The target was a bacterial nucleotidyltransferase domain-containing protein.

Target sequence: MLEGKEARQHVVEALRQALPDLLAVYGFGSRVHGTATPDSDWDLAILVPGKVDPARLWDLAGDLADVLGSTVDLVDLRAASTVLQYQVITTGERWWRRDSRADLYETAILSEKTALDEARAGLIGDILREGRVYGR

Starting binder sequence: QIIILPLGIDEDGNILGIVPDDDGNPVLITVNEEDFLGLLEKVENEDDLKPYAEGYLKYADALEEYAKDDSLTDEQRNAARAAARNLRRIAQ

The predicted pose of the binder on its target:
């Protein structure tokens, strides 16, 4: 019965309560692209700094599914393939973040996907020559 | 020590990044994912990142120019734009 903003708020609140170290919550798939039906799965991802037991993820997904009324696929973003990490970050929606640590982690993933080696080499060289990275 | 600029994450989960040494000079490192997350834990508030804003903005500029290249895939352009947005937000 929960839909839209109510469902998102419940998901975020439940995950924050269950995972005190949580850095970010994402929705992706049909529920964020406007193609969902009432029977569609909930595709959700979490970013946490620690390790999350797969059995714990399964239990959390089940608890969410009981409230949402549809199957929940809950992904540990750090354990996912790089392809899925990229898809979640660029085509999904970030429903909540704790602070810029989530942004920094996402930047590592996004930077790797760009294959922008020449730009990185130039930037790295500039930083190393200039010594301006740490506000001296 | 605070991670300043994460530059990528390889298939093994290792992060290439730039951090300051004891004297504040930039050093290129590669760390495993757990050590990277430990460096992130040292960021206690947004102000901890402000001294590095120039580096974030330079990289964001480079990513935005990269995203204008018509020879790139949509995925590469989208990733570059998303990374630039993150970096500019951090630098605010």
């Amino acid at each position: 019965m929960l839909e839209g903003k109510e469902a998102r708020q419940h998901v975020v609140e439940a995950l924050r309560q269950a995972l005190p170290d949580l850095l970010a919550v994402y929705g992706f798939g049909s529920r964020v692209h406007g193609t969902a039906t009432p029977d569609s799965d909930w595709d959700l991802a979490i970013l946490v700094p620690g390790k999350v037991d797969p059995a714990r993820l399964w239990d959390l997904a089940g608890d969410l599914a009981d409230v949402l009324g549809s199957t929940v696929d809950l992904v540990d973003l750090r354990a996912a393939s790089t392809v899925l990490q990229y898809q979640v970050i660029t085509t999904g929606e970030r429903w909540w973040r704790r602070d810029s640590r989530a942004d920094l982690y996402e930047t590592a993933i996004l930077s790797e996907k760009t294959a922008l080696d020449e730009a990185r080499a130039g930037l790295i060289g500039d930083i190393l020559r200039e010594g301006r990275v740490y506000g001296r | 020590q605070i991670i300043i600029l994460p530059l990528g994450i390889d298939e093994d989960g290792n992060i290439l990044g730039i951090v300051p040494d004891d004297d504040g000079n930039p050093v290129l490192i590669t760390v495993n994912e757990e050590d990277f997350l430990g460096l992130l834990e040292k960021v206690e508030n947004e102000d901890d990142l402000k001294p590095y804003a120039e580096g974030y903005l330079k990289y964001a500029d480079a990513l935005e120019e990269y995203a204008k290249d018509d020879s790139l895939t949509d995925e590469q352009r989208n990733a570059a734009r998303a990374a630039a947005r993150n970096l500019r937000r951090i630098a605010q």

All structures and binding effects below were predicted by a model, and experiments might show something different.

## Trial 1: F36W and L49M

F36W and L49M came out behind the starting design in the prediction. Binder Phe36 in helix 1 had rested against target Tyr105, and binder Leu49 in helix 2 against target Leu104. Both replacements were hydrophobic, so their size or shape may have fitted this patch poorly, but the variant could not be placed reliably on the target.

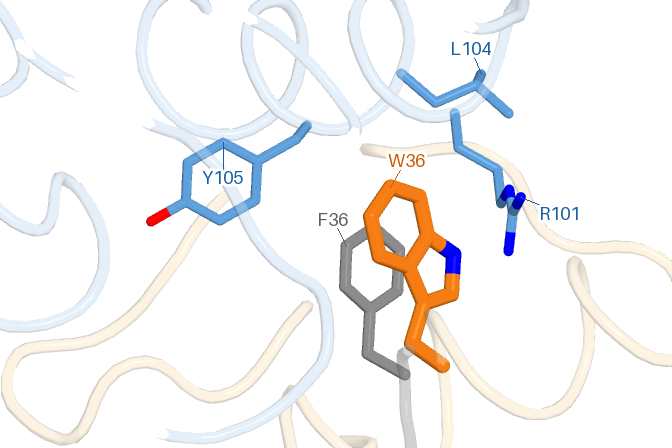
F36W near target Arg101, Leu104 and Tyr105, with the old side chain in gray, the new one in orange and target residues in blue. The close-ups each come from a single predicted structure, whose polar contacts are dashed; only those that persist from model to model count as bonds in the text.

## Trial 2: E46R and Y66N

E46R with Y66N was predicted to diminish binding. Binder Glu46 in helix 2 had formed a salt bridge with target Arg97 and hydrogen bonds with target Ser100. Binder Tyr66 in helix 3 had contacted target Thr114 and Leu116 and hydrogen-bonded to the former's backbone. The new contacts were uncertain, but arginine probably repelled Arg97, and asparagine lacked tyrosine's reach.

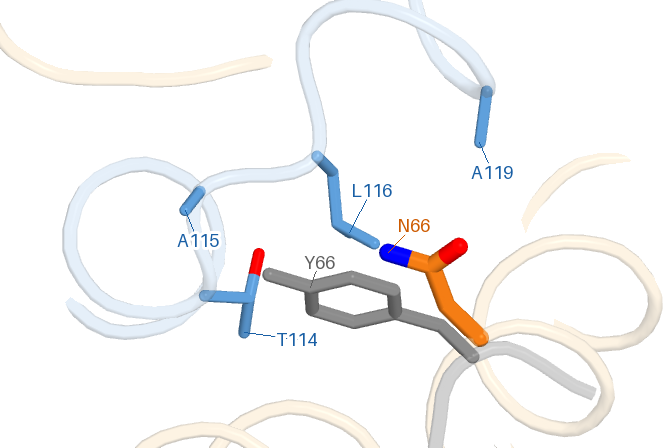
Y66N beside target Thr114, Ala115 and Leu116.

## Trial 3: L40K and V43P

The predicted effect of L40K and V43P was negative. Binder Leu40 in helix 1 had touched target Arg101 and Leu104, and binder Val43 in the following loop had also met Arg101. No dependable complex emerged. Lysine may have brought an unfavorable positive charge near that arginine, and proline may have distorted the loop.

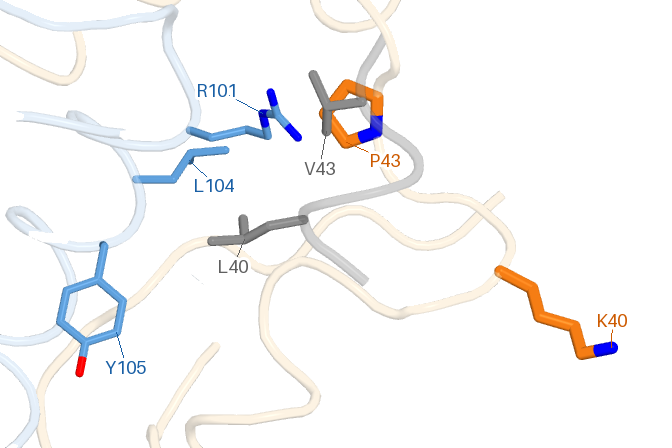
L40K and V43P, laid onto the earlier design's pose, near target Arg101, Leu104 and Tyr105.

## Trial 4: L49F and A79E

L49F and A79E gave a predicted loss. Binder Leu49 had contacted target Leu104, while binder Ala79 in helix 4 had sat against target Tyr86 and Lys113. Either larger side chain could have crowded the interface, although the variant's placement was too uncertain to show this.

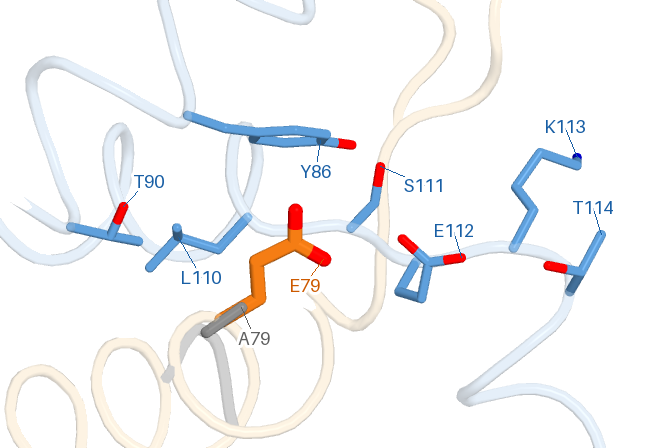
A79E near target Tyr86, Leu110 and Lys113.

## Trial 5: L49I and L87V

Together, L49I and L87V were expected to reduce affinity. Binder Leu49 had met target Leu104, and binder Leu87 in helix 4 had met target Thr107. The new contacts could not be established. Both replacements branch close to the backbone, which generally suits helices less well than leucine and may have disturbed the packing.

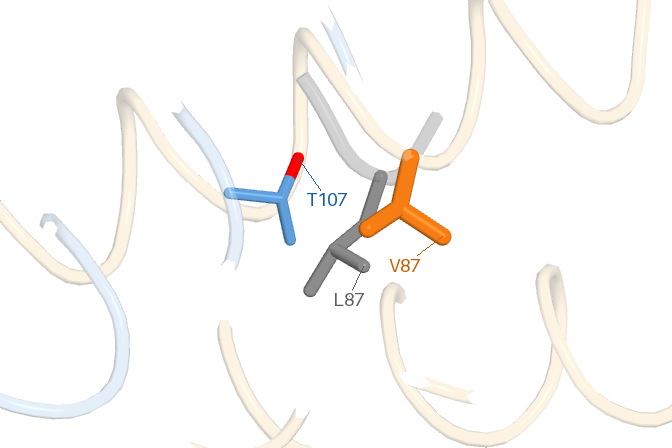
L87V beside target Thr107.

## Trial 6: Y52F and N78Q

Y52F and N78Q left predicted binding essentially unchanged. In a binder loop, Phe52 kept the contact that tyrosine had made with target Tyr134, suggesting that the hydroxyl was dispensable there. In helix 4, binder Asn78 had only grazed target Tyr86, whereas Gln78 reached target Thr90 and hydrogen-bonded to its backbone. The pair brought no net benefit despite that bond, and the starting design remained the running best.

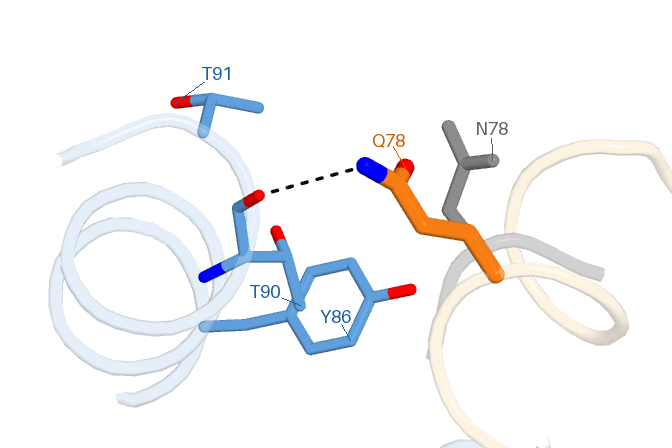
N78Q near target Tyr86, Thr90 and Thr91.

## Trial 7: F36N and L40D

F36N combined with L40D was predicted to diminish binding. Binder Phe36 and Leu40 had together covered target Arg101, Leu104 and Tyr105. The variant had no reliable binding orientation. Small polar side chains probably covered this largely hydrophobic patch poorly, even though aspartate might have attracted Arg101.

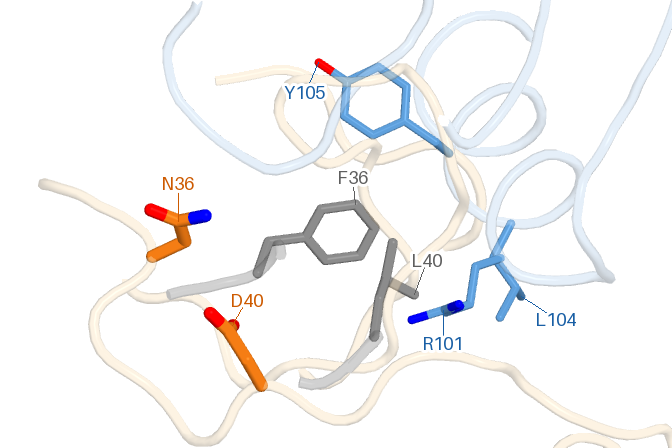
L40D and F36N, laid onto the earlier design's pose, near target Arg101, Leu104 and Tyr105.

## Trial 8: L49S and Y59Q

With L49S and Y59Q, the design came out behind in the prediction. Binder Leu49 had touched target Leu104, and binder Tyr59 in helix 3 had contacted target Leu123 and hydrogen-bonded to target Ser111. Both edits removed nonpolar surface, a plausible cause, though the resulting complex was too uncertain to interpret.

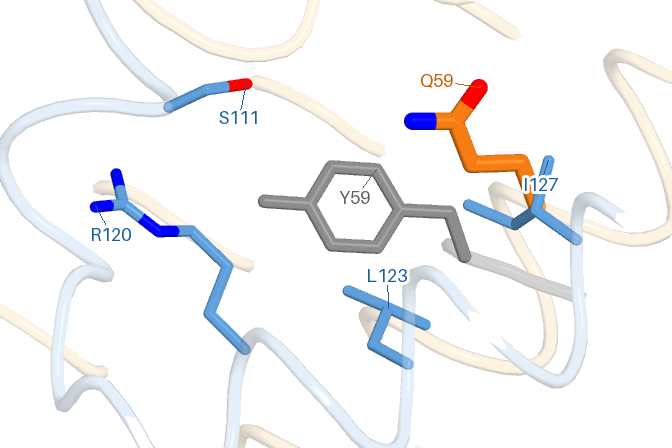
Y59Q among target Ser111, Arg120, Leu123 and Ile127.

## Trial 9: G55M and A79G

G55M and A79G produced a predicted gain. Binder Gly55 in helix 3 had made no consistent target contact, whereas Met55 reached target Ile127 and Tyr134, suitable partners for a flexible hydrophobic chain. Binder Gly79 exchanged alanine's packing against target Tyr86 and Lys113 for a backbone hydrogen bond to Tyr86. Elsewhere, binder Asn25 gained a contact with target Arg132, and binder Tyr59 lost its hydrogen bond to target Ser111. Either edit could have supplied the benefit, and both were carried forward in the new running best.

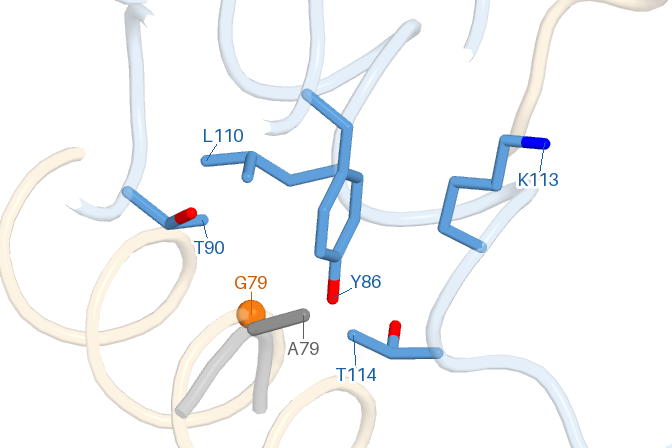
A79G near target Tyr86, Leu110 and Lys113.

## Trial 10: V43I and N86Q

V43I and N86Q led to a large predicted loss. Binder Val43 had touched target Arg101, and binder Asn86 in helix 4 had hydrogen-bonded to target Glu106 and the backbone of target Asp103. Each edit added only one carbon, yet the variant could not be positioned with confidence. One or both sites may have depended on a close geometric fit.

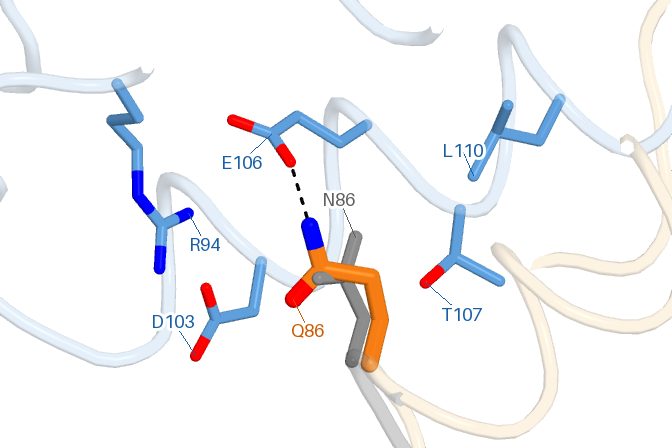
N86Q beside target Asp103, Glu106 and Thr107.

## Trial 11: E46R and G79W

E46R and G79W were expected to reduce affinity sharply. Arginine again replaced the binder glutamate that had paired with target Arg97, and tryptophan added bulk where the binder backbone had hydrogen-bonded to target Tyr86. Repulsion and crowding were both plausible, but no trustworthy structure was available to distinguish them.

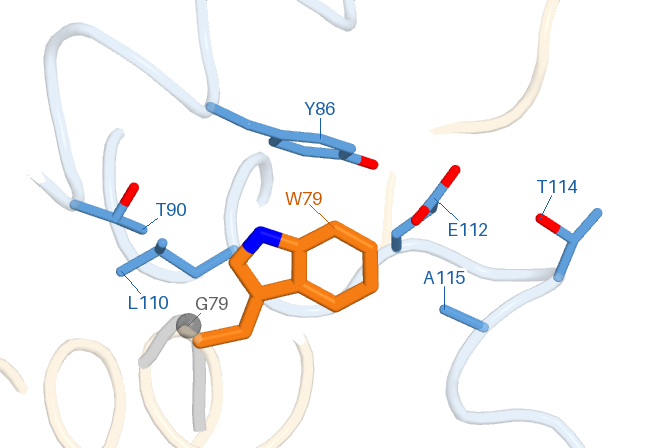
G79W near target Tyr86, Thr90 and Leu110.

## Trial 12: V19I and E46L

For V19I with E46L, the predicted effect was strongly negative. Binder Val19 in strand 2 had made no persistent target contact. Leucine at binder position 46 lacked the carboxylate suited to target Arg97 and Ser100, making it the likelier cause, although the edits were not separated and the new contacts were unresolved.

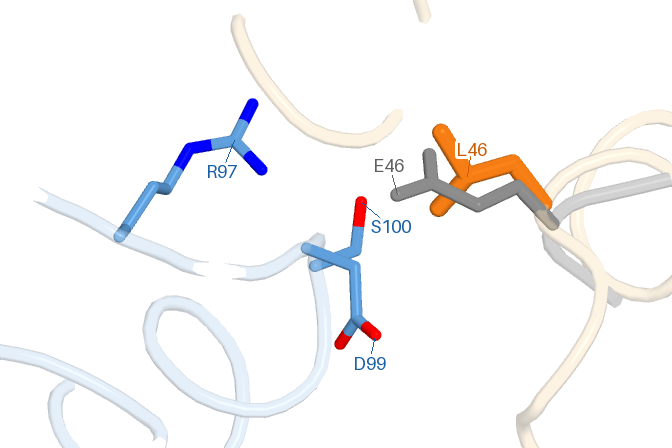
E46L beside target Arg97, Asp99 and Ser100.

## Trial 13: L37R and L49F

L37R and L49F came out far behind the running best in the prediction. Binder Leu37 in helix 1 had contacted target Pro49 and Tyr105, while Arg37 kept Pro49 but traded Tyr105 for target Gly50. Binder Glu33 also lost its hydrogen bond to Tyr105. Binder Phe49 pressed against target Ser100 and Leu104, which leucine had only brushed in the running best. The loss may have reflected these missing Tyr105 contacts, a poor fit of the added ring, or both.

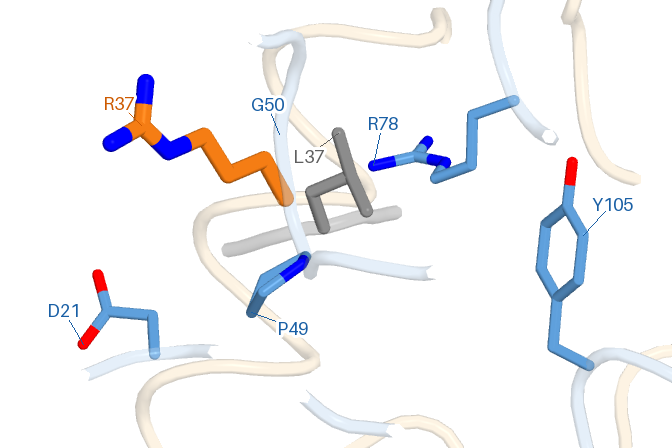
L37R near target Pro49, Gly50, Arg78 and Tyr105.

## Trial 14: Y59F and A80L

A predicted loss followed Y59F and A80L. Binder Phe59 retained tyrosine's contacts with target Leu123 and Ile127. In helix 4, binder Leu80 reached target Leu116, whereas alanine had only skimmed target Tyr86 and Thr114. These local contacts did not explain the result. Farther away, binder Asn25 lost target Arg132 and binder Asn86 lost its bond to the backbone of target Asp103, possibly reflecting a small shift of the binder.

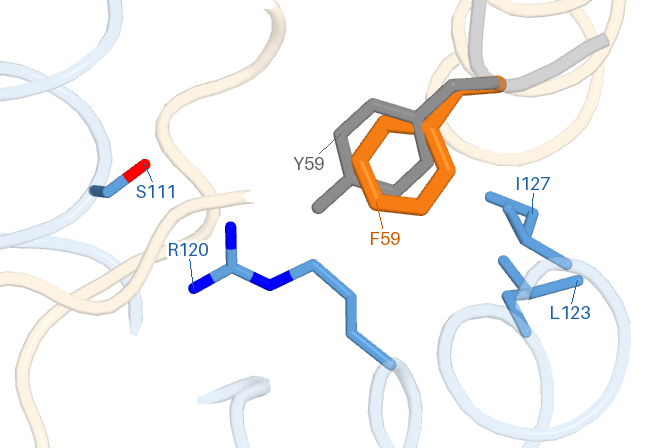
Y59F among target Ser111, Arg120, Leu123 and Ile127.

## Trial 15: E46L and A62R

E46L paired with A62R was predicted to diminish binding greatly. Binder Leu46 lay against target Asp99 and Ser100, without glutamate's salt bridge to target Arg97 or hydrogen bonds to Ser100. In helix 3, binder Arg62 kept alanine's contact with target Leu123 and added a salt bridge to target Asp126. That new pairing apparently could not replace the polar network at position 46.

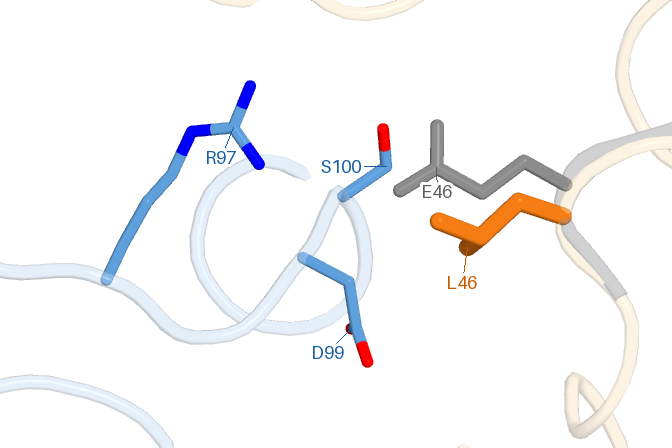
E46L with target Arg97, Asp99 and Ser100.

## Trial 16: G17T and E46D

G17T and E46D were expected to enhance affinity greatly. Binder Asp46 preserved the salt bridge to target Arg97 and the hydrogen bonds to target Ser100, and also packed against Ser100, despite lying near the like charge of target Asp99. The shorter acid may have allowed a closer fit. Binder position 17 in strand 2 had no regular target contact before or after, but threonine favors strands and may have stabilized the fold.

Elsewhere, binder Ile4 and Ile15 gained contacts with target Leu104 and Ala108, respectively, while binder Leu7 lost its backbone hydrogen bond to target Arg120. Neither edit could be credited alone, and both entered the running best.

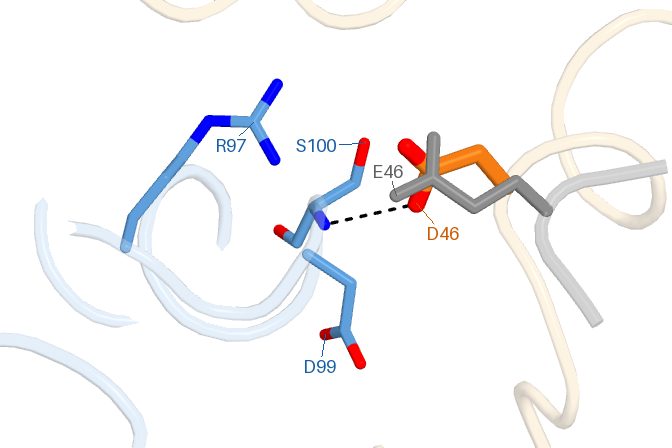
E46D beside target Arg97, Asp99 and Ser100.

## Trial 17: I9E and P51E

I9E and P51E had a negative predicted effect. Binder Ile9 in strand 1 had rested on target Glu112, whereas Glu9 made only glancing contact with it and target Ser111, perhaps because the acids repelled each other. Binder loop position 51 stayed at the fringe of the interface, near target Tyr134, with either side chain.

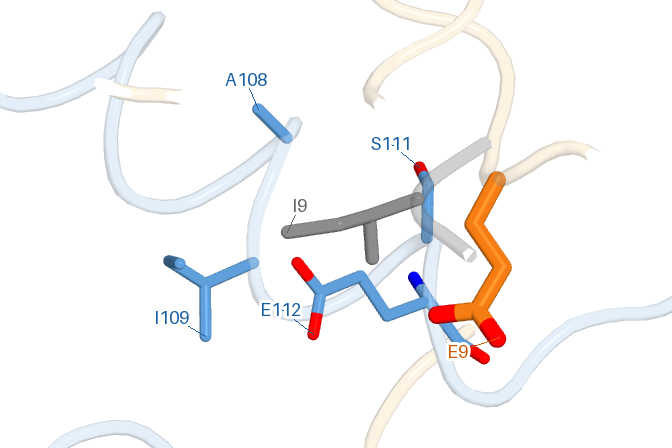
I9E near target Ala108, Ile109, Ser111 and Glu112.

## Trial 18: L49Y and M55S

L49Y and M55S resulted in a large predicted loss. Binder Leu49 had contacted target Leu104, and binder Met55 had contacted target Ile127, but neither replacement held a lasting target contact. Losing these hydrophobic contacts probably outweighed the new ones between binder Ile9 and target Tyr105, Ala108 and Ile109.

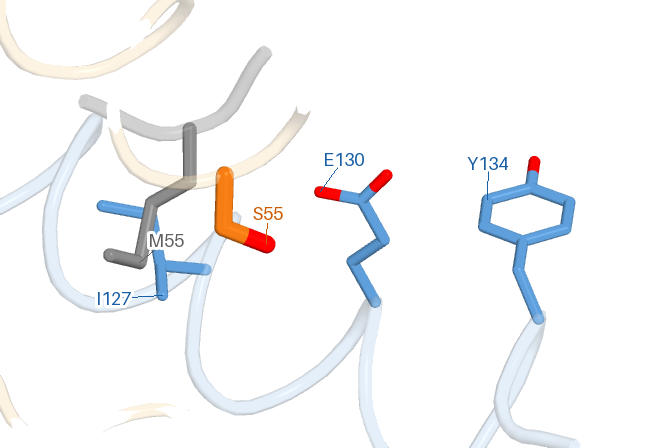
M55S near target Ile127, Glu130 and Tyr134.

## Trial 19: L5V and E54F

The variant with L5V and E54F came out far behind in the prediction. In strand 1, binder Val5 lost leucine's marginal contact with target Ile127. In helix 3, binder Phe54 kept glutamate's contact with target Tyr134 and added target Glu130 and Gly131. Other contacts rearranged: binder Lys58 gained a salt bridge to Glu130, while binder Ile4, Leu28 and Leu40 lost target Leu104, Leu128 and Tyr105, respectively. The lost hydrophobic packing may have mattered more than the additions.

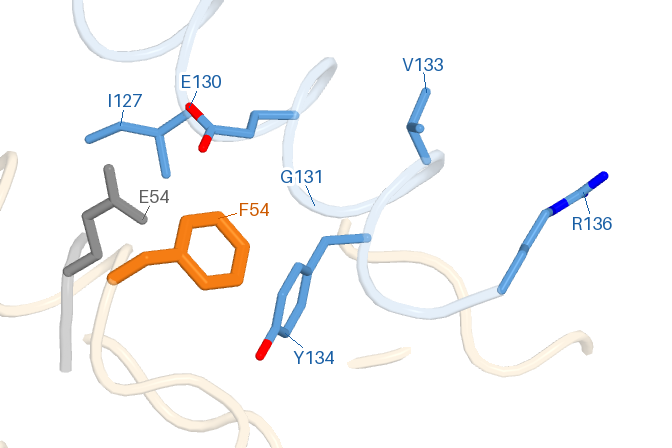
E54F beside target Glu130, Gly131 and Tyr134.

## Final design and target preferences

The best design overall came from trial 16 and carried G17T, E46D, G55M and A79G. It came out far ahead of the starting design in the prediction, with a confidently modelled interface.

Final binder sequence: QIIILPLGIDEDGNILTIVPDDDGNPVLITVNEEDFLGLLEKVENDDDLKPYAEMYLKYADALEEYAKDDSLTDEQRNGARAAARNLRRIAQ

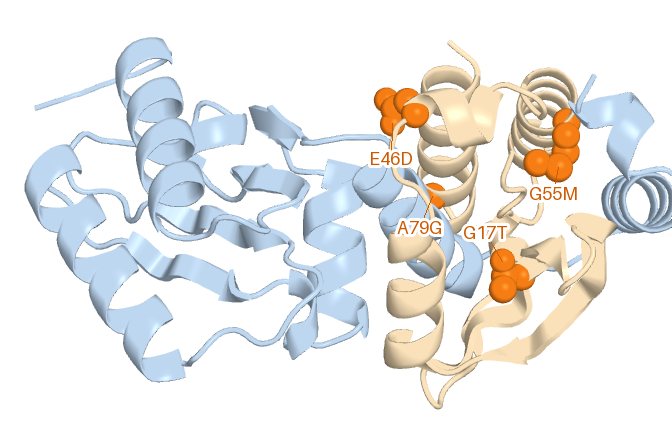
The final complex, with the target in pale blue, the binder in pale orange and the side chains that differ from the start as orange spheres.

Because every trial combined two edits, the preferences at single positions were inferred. The predictions favored hydrophobic cover of target Leu104, Tyr105 and Ala108, supplied by binder residues including Pro6, Phe36, Leu37, Leu40 and Leu49. They also favored nonpolar packing along target Leu123 to Leu128, where binder Met55 and Tyr59 joined Leu7, Ile18, Pro26 and Leu28.

Among polar contacts, the predictions favored an acid at binder position 46 facing target Arg97 and Ser100, with aspartate in the best design, and asparagine at binder position 86 facing target Asp103 and Glu106. Binder Glu33, Glu41, Glu75 and Arg89 supplied further salt bridges that were never tested by edits. The favored designs also had a very small residue at binder position 79, beside target Tyr86, and the best had a strand-compatible threonine at position 17.

The predictions argued against removing the acid at binder position 46, replacing Leu49, enlarging position 79, or putting polar or charged side chains at positions 9, 36, 37 and 40. New contacts at the edge of the interface generally brought no predicted benefit when established packing or polar pairings were lost along the way.